Designing a minibinder against a Halobacillus STAS/SEC14 domain protein

The target, a STAS/SEC14 domain-containing protein from Halobacillus: MFTFLSSRDASTIVIDIREKLTGHDARMLDDYIQGYFDDDQNFKVLAFVPELNGSTLEGFWEGTKVNLKRWRQFSKFAVVTERALIELGTQAADYLPGLKAQDYKPNQLEEAWNWLIED

The starting minibinder, 93 residues long: NKIEEKKKKLAILLAEFFAYQFVVFIYIFIALIAALANKDDDDDDDDEEFDKALDKGIDKADAYMKKNWPEIDKIFNEIFKVANELEEEEKKQ

Co-folded model of the target and the binder:
């Protein structure tokens, strides 16, 4: 389950992901992007992942498809977490062409924002 | 020891999961390469042609994921279970 939070930057989507990521969450993200960004607008994501007990495969796959379809728009992905599995996933995602992904500890939030707003 | 056994189990599960995801990647990659091979220098349509090819690749990958869904789902859930157990064992040290 995730929640949209206030953002410091109009081009950055801020989400908090807790408990279990589902296919409903992936559809909500896609609807949010469609509502706030034209198909040619770039966006960035800041995700807080403080406690993630798991994900449904539907949540993973539907989320992956959203990211793939919007790969031109989706330029930077910052993850704030202490979870080793989530850090590993973020580092793996940074190898994808056209996407920059960086993980941060909770006490590095200002570093995450500085990175996200770099033009 | 218990930590090393869980690390080995997690590595095997991740390898199995990534083997499925590699096939997903191949479907998408082949679709995009076919779009590039047919590219015209009259380039206003290039982004649209890439997007159409990407959609086709995603559709094939989606069918593959759904065909194998029960096995992938089992592996995926076991990854989170083992990762959580490993984190708990490491806290005991």
């Amino acid at each position: 389950m995730f929640t949209f939070l206030s953002s410091r930057d109009a081009s950055t989507i801020v989400i908090d992901i807790r408990e279990k990521l589902t296919g409903h969450d992936a559809r909500m993200l896609d609807d949010y992007i469609q509502g706030y960004f034209d198909d040619d607008q770039n966006f960035k994501v800041l995700a807080f992942v403080p406690e993630l007990n798991g994900s449904t495969l539907e949540g993973f796959w539907e989320g992956t498809k959203v990211n793939l379809k919007r790969w031109r728009q989706f330029s930077k992905f910052a993850v704030v977490t202490e979870r080793a599995l989530i850090e590993l996933g973020t580092q793996a995602a940074d190898y994808l062409p056209g996407l920059k992904a960086q993980d941060y500890k909770p006490n590095q939030l200002e570093e995450a924002w500085n990175w996200l707003i770099e033009d | 020891n218990k930590i090393e056994e869980k690390k080995k189990k997690l590595a095997i599960l991740l390898a199995e999961f990534f083997a499925y995801q590699f096939v997903v990647f191949i479907y998408i990659f082949i679709a995009l390469i076919a779009a590039l091979a047919n590219k015209d220098d009259d380039d206003d349509d290039d982004d649209e042609e890439f997007d159409k090819a990407l959609d086709k690749g995603i559709d094939k990958a989606d069918a593959y994921m759904k065909k194998n869904w029960p096995e992938i789902d089992k592996i995926f859930n076991e990854i989170f279970k083992v990762a959580n157990e490993l984190e708990e064992e490491e806290k005991k040290q």

The site runs from the target's L52–T56 loop through a helical stretch carrying L57, F60, W61, K65, L68, K69 and R72, and also takes in R83 and L85. The binder meets it mostly with its second helix.

Every structure and outcome here is a computed prediction, not a measurement. Each variant is compared with the parent, the best design so far, and all changes are to the binder.

1. As a result of D51->E, F80->Y and E87->Y, much of the predicted affinity is lost. In the parent, D51 and E87 form salt bridges with the target's R72 and R83, while F80 rests on its G54, S55 and L85. The variant has no reliable pose, so the damage cannot be traced.

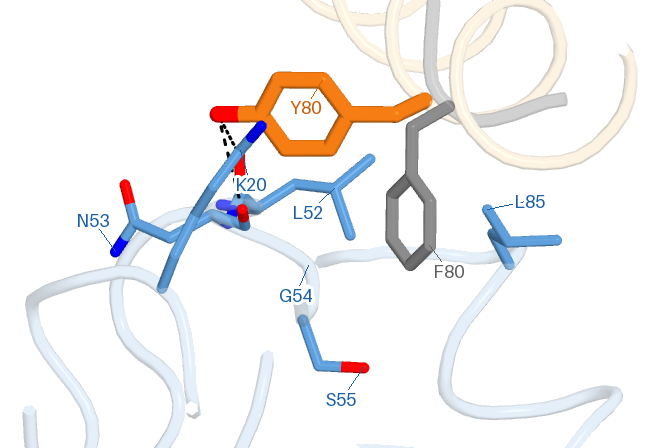
F80->Y near the target's L52–S55 and L85, with the old side chain gray, the new one orange and target residues blue. Here and below, any dashes link polar atoms that lie close in one sampled model; only those that persist from model to model count as bonds in the text.

2. If F17->Y, F50->Y and L54->R were made, binding would probably be about the same. R54 hydrogen-bonds to the backbone of the target's K69 and Y50 settles against its R72, but Y17 only grazes the target's F60. Gains and losses may cancel, and the parent stays.

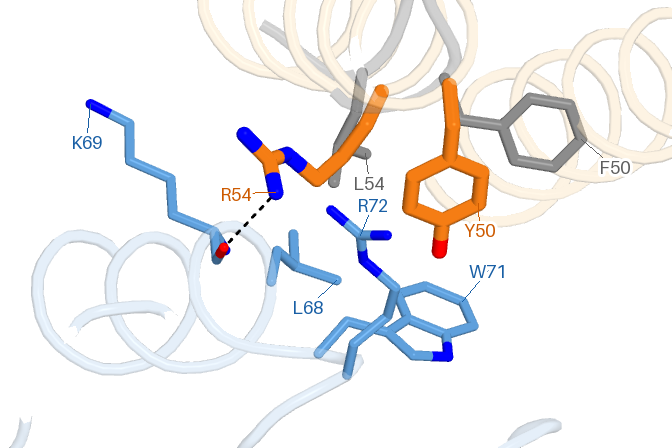
L54->R and F50->Y beside the target's L68, K69, W71 and R72.

3. What I58->L, D73->E, F76->I and A83->V do, basically, is reduce predicted binding sharply. All four positions touch the target in the parent, with F76 covering its S55, T56, L57 and F60. A smaller, branched isoleucine may fill that space poorly, but no trustworthy pose emerges to check.

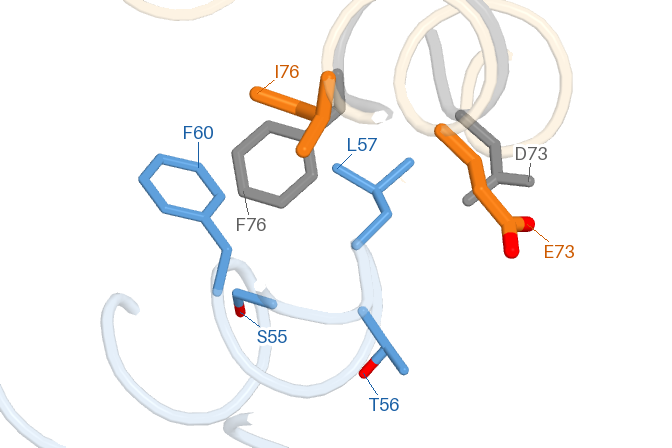
F76->I and D73->E, laid onto the parent's pose, with the target's S55, T56, L57 and F60.

4. With F50->D, I58->L, A61->D and F80->E, predicted affinity falls steeply. The parent's A61 sits against the target's W61, and its F80 against the loop and L85. Burying charges there is probably costly, though the model cannot place this variant with confidence.

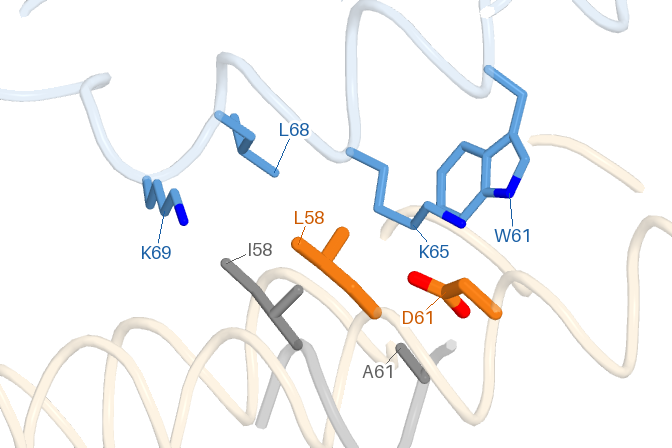
I58->L and A61->D near the target's W61, K65, L68 and K69.

5. If F76->H, F80->W and E90->I were made, binding would probably be improved. The larger ring of W80 keeps the old contacts and reaches the target's L52 and N53. H76 gives up the target's F60 but hydrogen-bonds to its S55 backbone, while I90 makes no lasting contact. A better fit to the loop is the likely reason, and all three changes carry forward.

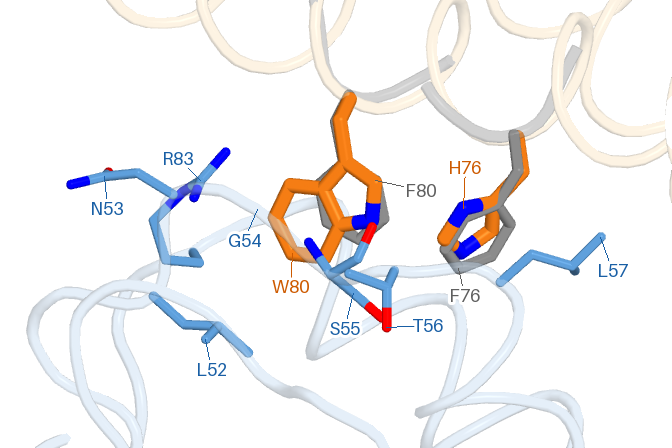
F80->W and F76->H along the target's L52–L57 stretch.

6. What I28->Q, D73->E and A83->P do is weaken modelled binding. Each position keeps its partner on the target (L68, L57 and L85, respectively), but H76 and W80 lose packing on the target's S55, and W80 on its N53. Proline may distort the helix that holds them.

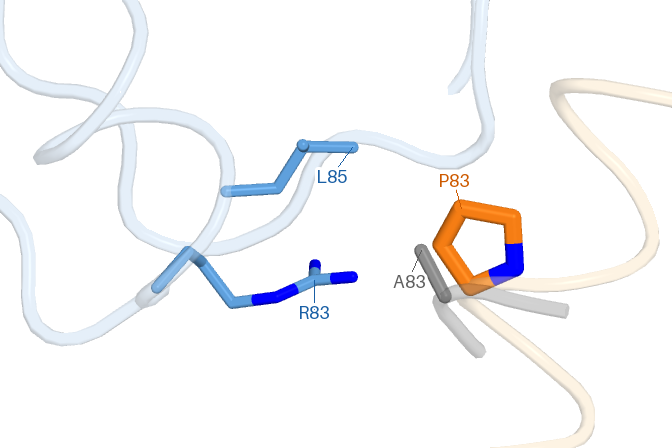
A83->P beside the target's R83 and L85.

7. As a result of D45->T, D47->N, I72->M and N84->L, predicted affinity is gained. L84 trades hydrogen bonds with the target's N53 and R83 for packing on N53, and E87 gains a hydrogen bond to its L85 backbone. That may outweigh N47 losing the salt bridge to the target's R72 and M72 easing off its L57. T45 has no stable contact. The four changes share the credit and enter the new parent.

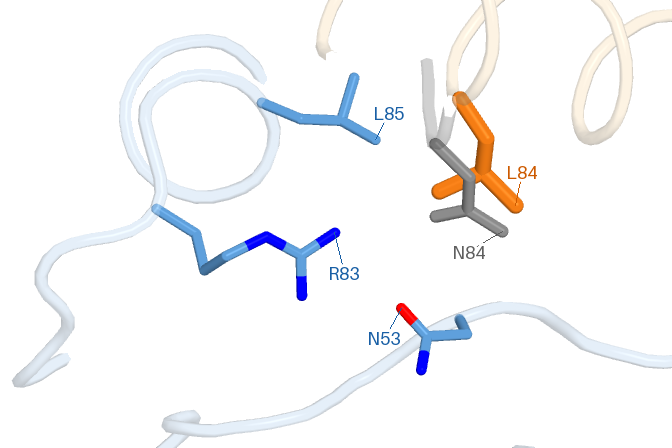
N84->L among the target's N53, R83 and L85.

8. With E16->Q, D73->E and L86->I, binding would probably be compromised. Only position 73 touches the target, at L57, both before and after. E87 loses its backbone hydrogen bond and H76 shifts its contacts, so the cost may be indirect.

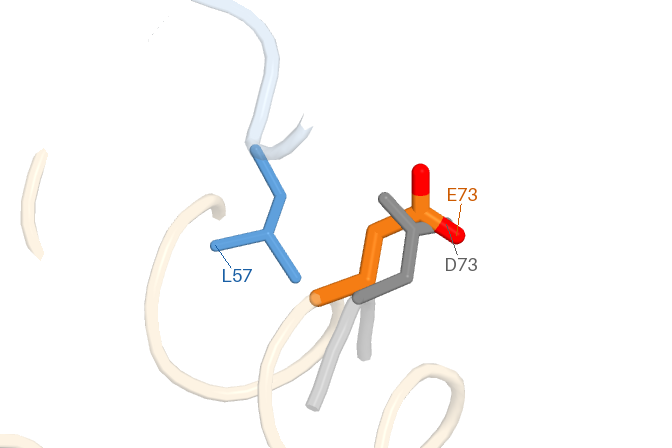
D73->E next to the target's L57.

9. The effect of Q21->M, A31->E, I58->F and M65->V is to reduce predicted binding. M21 and F58 keep their predecessors' partners, and E31 has none. Methionine at 65 spans the target's L57 and W61, whereas the shorter valine reaches only W61. That gap may contribute, as may the loss of E87's backbone hydrogen bond.

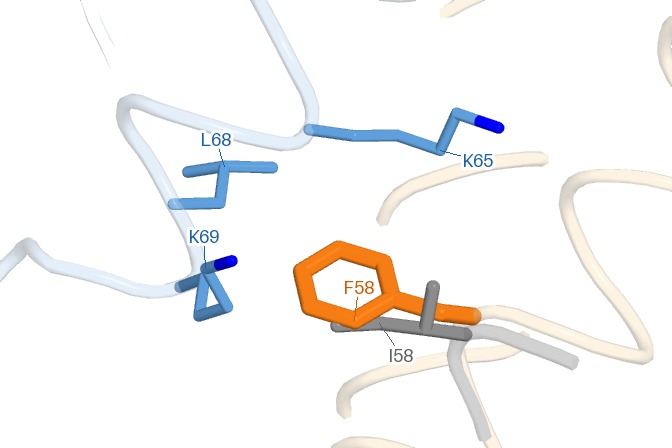
I58->F against the target's K65, L68 and K69.

10. After N47->T, D55->T and E87->A, predicted affinity drops. Positions 47 and 55 were only brushing the target. Alanine at 87, however, can make neither the salt bridge to the target's R83 nor the hydrogen bond to its L85 backbone, so it is the likeliest cause.

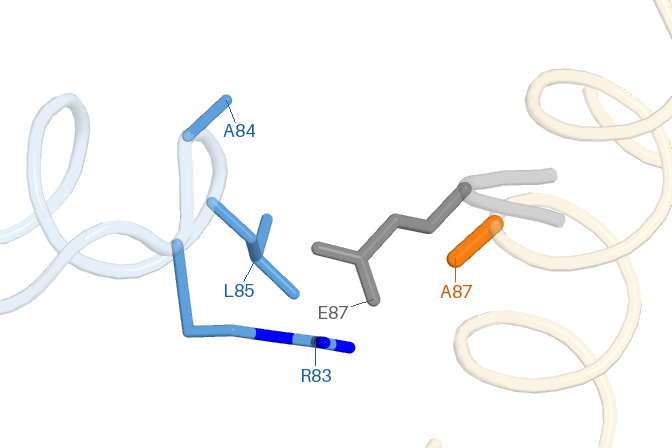
E87->A near the target's R83, A84 and L85.

11. If A61->W, D62->Y and W69->M were made, binding would probably be badly compromised. In the parent all three surround the target's W61, with D62 hydrogen-bonding to it and pairing with the target's K65. Two bulky rings may crowd this spot while methionine covers less of it, though no dependable pose is available.

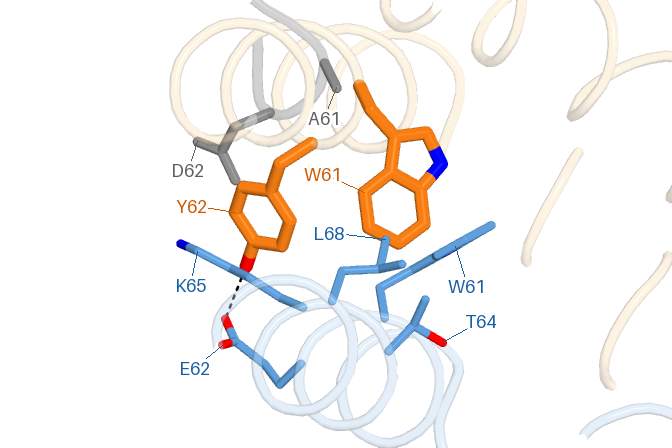
D62->Y and A61->W near the target's W61, E62, T64, K65 and L68.

12. What K7->L, F18->G and D46->P do, basically, is boost predicted binding. None of these positions holds a steady contact with the target, before or after, so the contacts do not explain the gain. This variant becomes the parent.

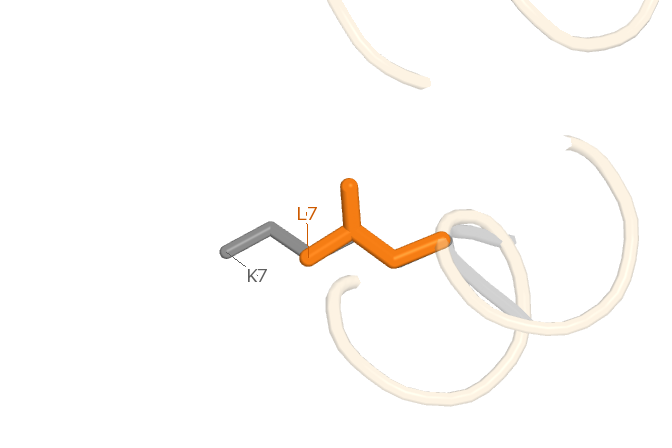
K7->L, with no target residue close enough to draw.

13. As a result of E16->Q, I58->N and D73->E, some predicted affinity is lost. Isoleucine at 58 lies across the target's K65, L68 and K69, but the small, polar asparagine lets go, and D51 loses its salt bridge to the target's R72. E73 sits more firmly on the target's L57. Still, variant 8 also slips with E16->Q and D73->E, so N58 may not be the only cause.

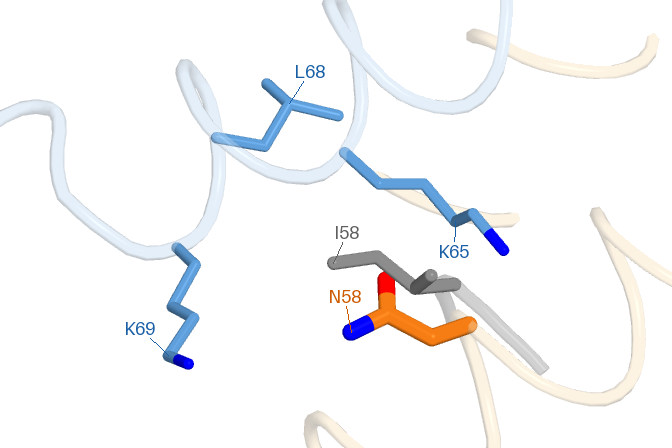
I58->N facing the target's K65, L68 and K69.

14. With I58->N, Y64->F and A83->L, binding would probably be far weaker. N58 again loses contact, and F64 stays off the target. L83 still touches the target's L85, but W80 loses both that residue and L52, and W69 leaves the target's W61. The bigger side chain at 83 may be nudging the helix away.

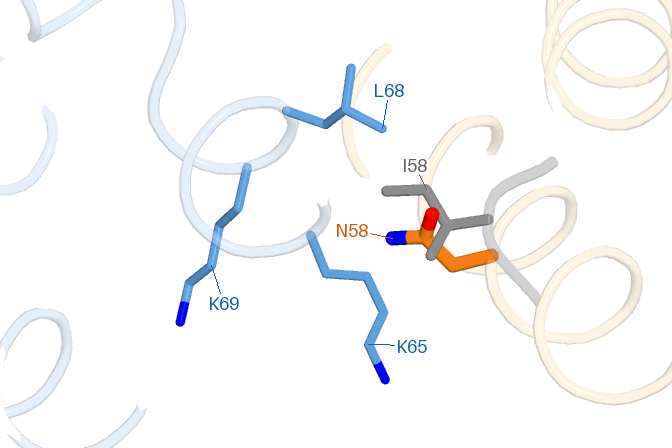
I58->N with the target's K65, L68 and K69.

15. What N47->E, N77->Q and E87->Q do is lower predicted binding. E47 and Q77 add hydrogen bonds to the target's R72 and S55. But neutral Q87 cannot form the salt bridge to its R83, and H76 and W80 each lose a hydrogen bond to S55. The new bonds apparently fail to compensate.

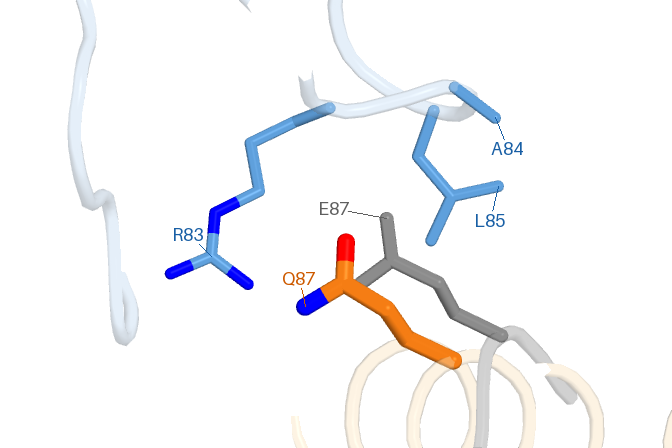
E87->Q beside the target's R83, A84 and L85.

16. As a result of I58->V, W69->Y and E87->D, predicted affinity falls sharply. Each change is conservative, but each shrinks a side chain that engages the target, including W69, which covers its L57, E58 and W61. Reach may matter as much as chemistry, though without a credible pose this is a guess.

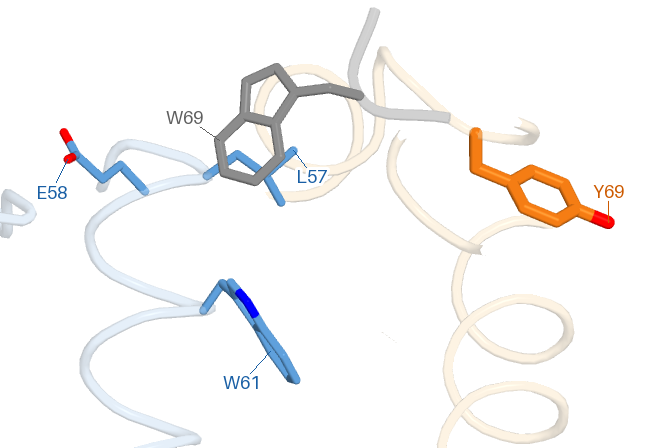
W69->Y, laid onto the parent's pose, with the target's L57, E58 and W61.

The best design is variant 12, which also carries the changes from variants 5 and 7. It is predicted to bind far better than the start, with a confidently modelled interface.

Its sequence: NKIEEKLKKLAILLAEFGAYQFVVFIYIFIALIAALANKDDDDDTPNEEFDKALDKGIDKADAYMKKNWPEMDKIHNEIWKVALELEEEIKKQ

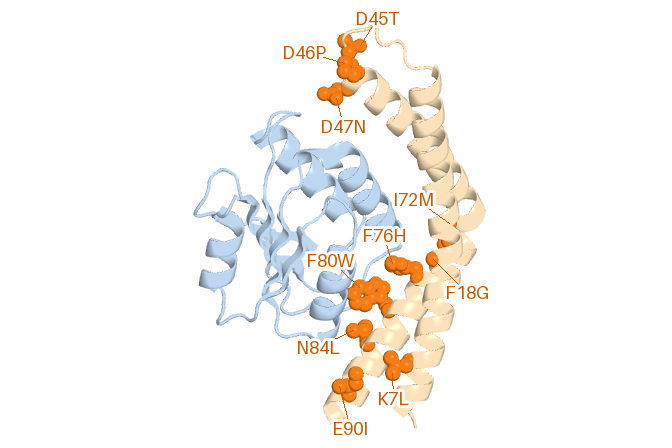
The final complex, with the target pale blue, the binder pale orange and the side chains that differ from the start as orange spheres.

So what does this target want? The predictions favor nonpolar cover for its L57, F60 and W61, supplied mainly by the binder's F17, V24, A61, M65 and W69, and an isoleucine at 58 across its K65, L68 and K69. Along the target's L52–T56 loop, they favor the binder's H76 and W80, rings that both pack and hydrogen-bond, with L84 alongside. The binder's acidic D51, D62 and E87 pair with the target's R72, K65 and R83.

The predictions also favor keeping alanine at binder positions 61 and 83. They weigh against burying charge at 61 or 80, shrinking W69, and replacing I58 or E87. Every variant with D73->E also fares worse, for no clear reason. Since changes always come in groups, each of these preferences is an inference.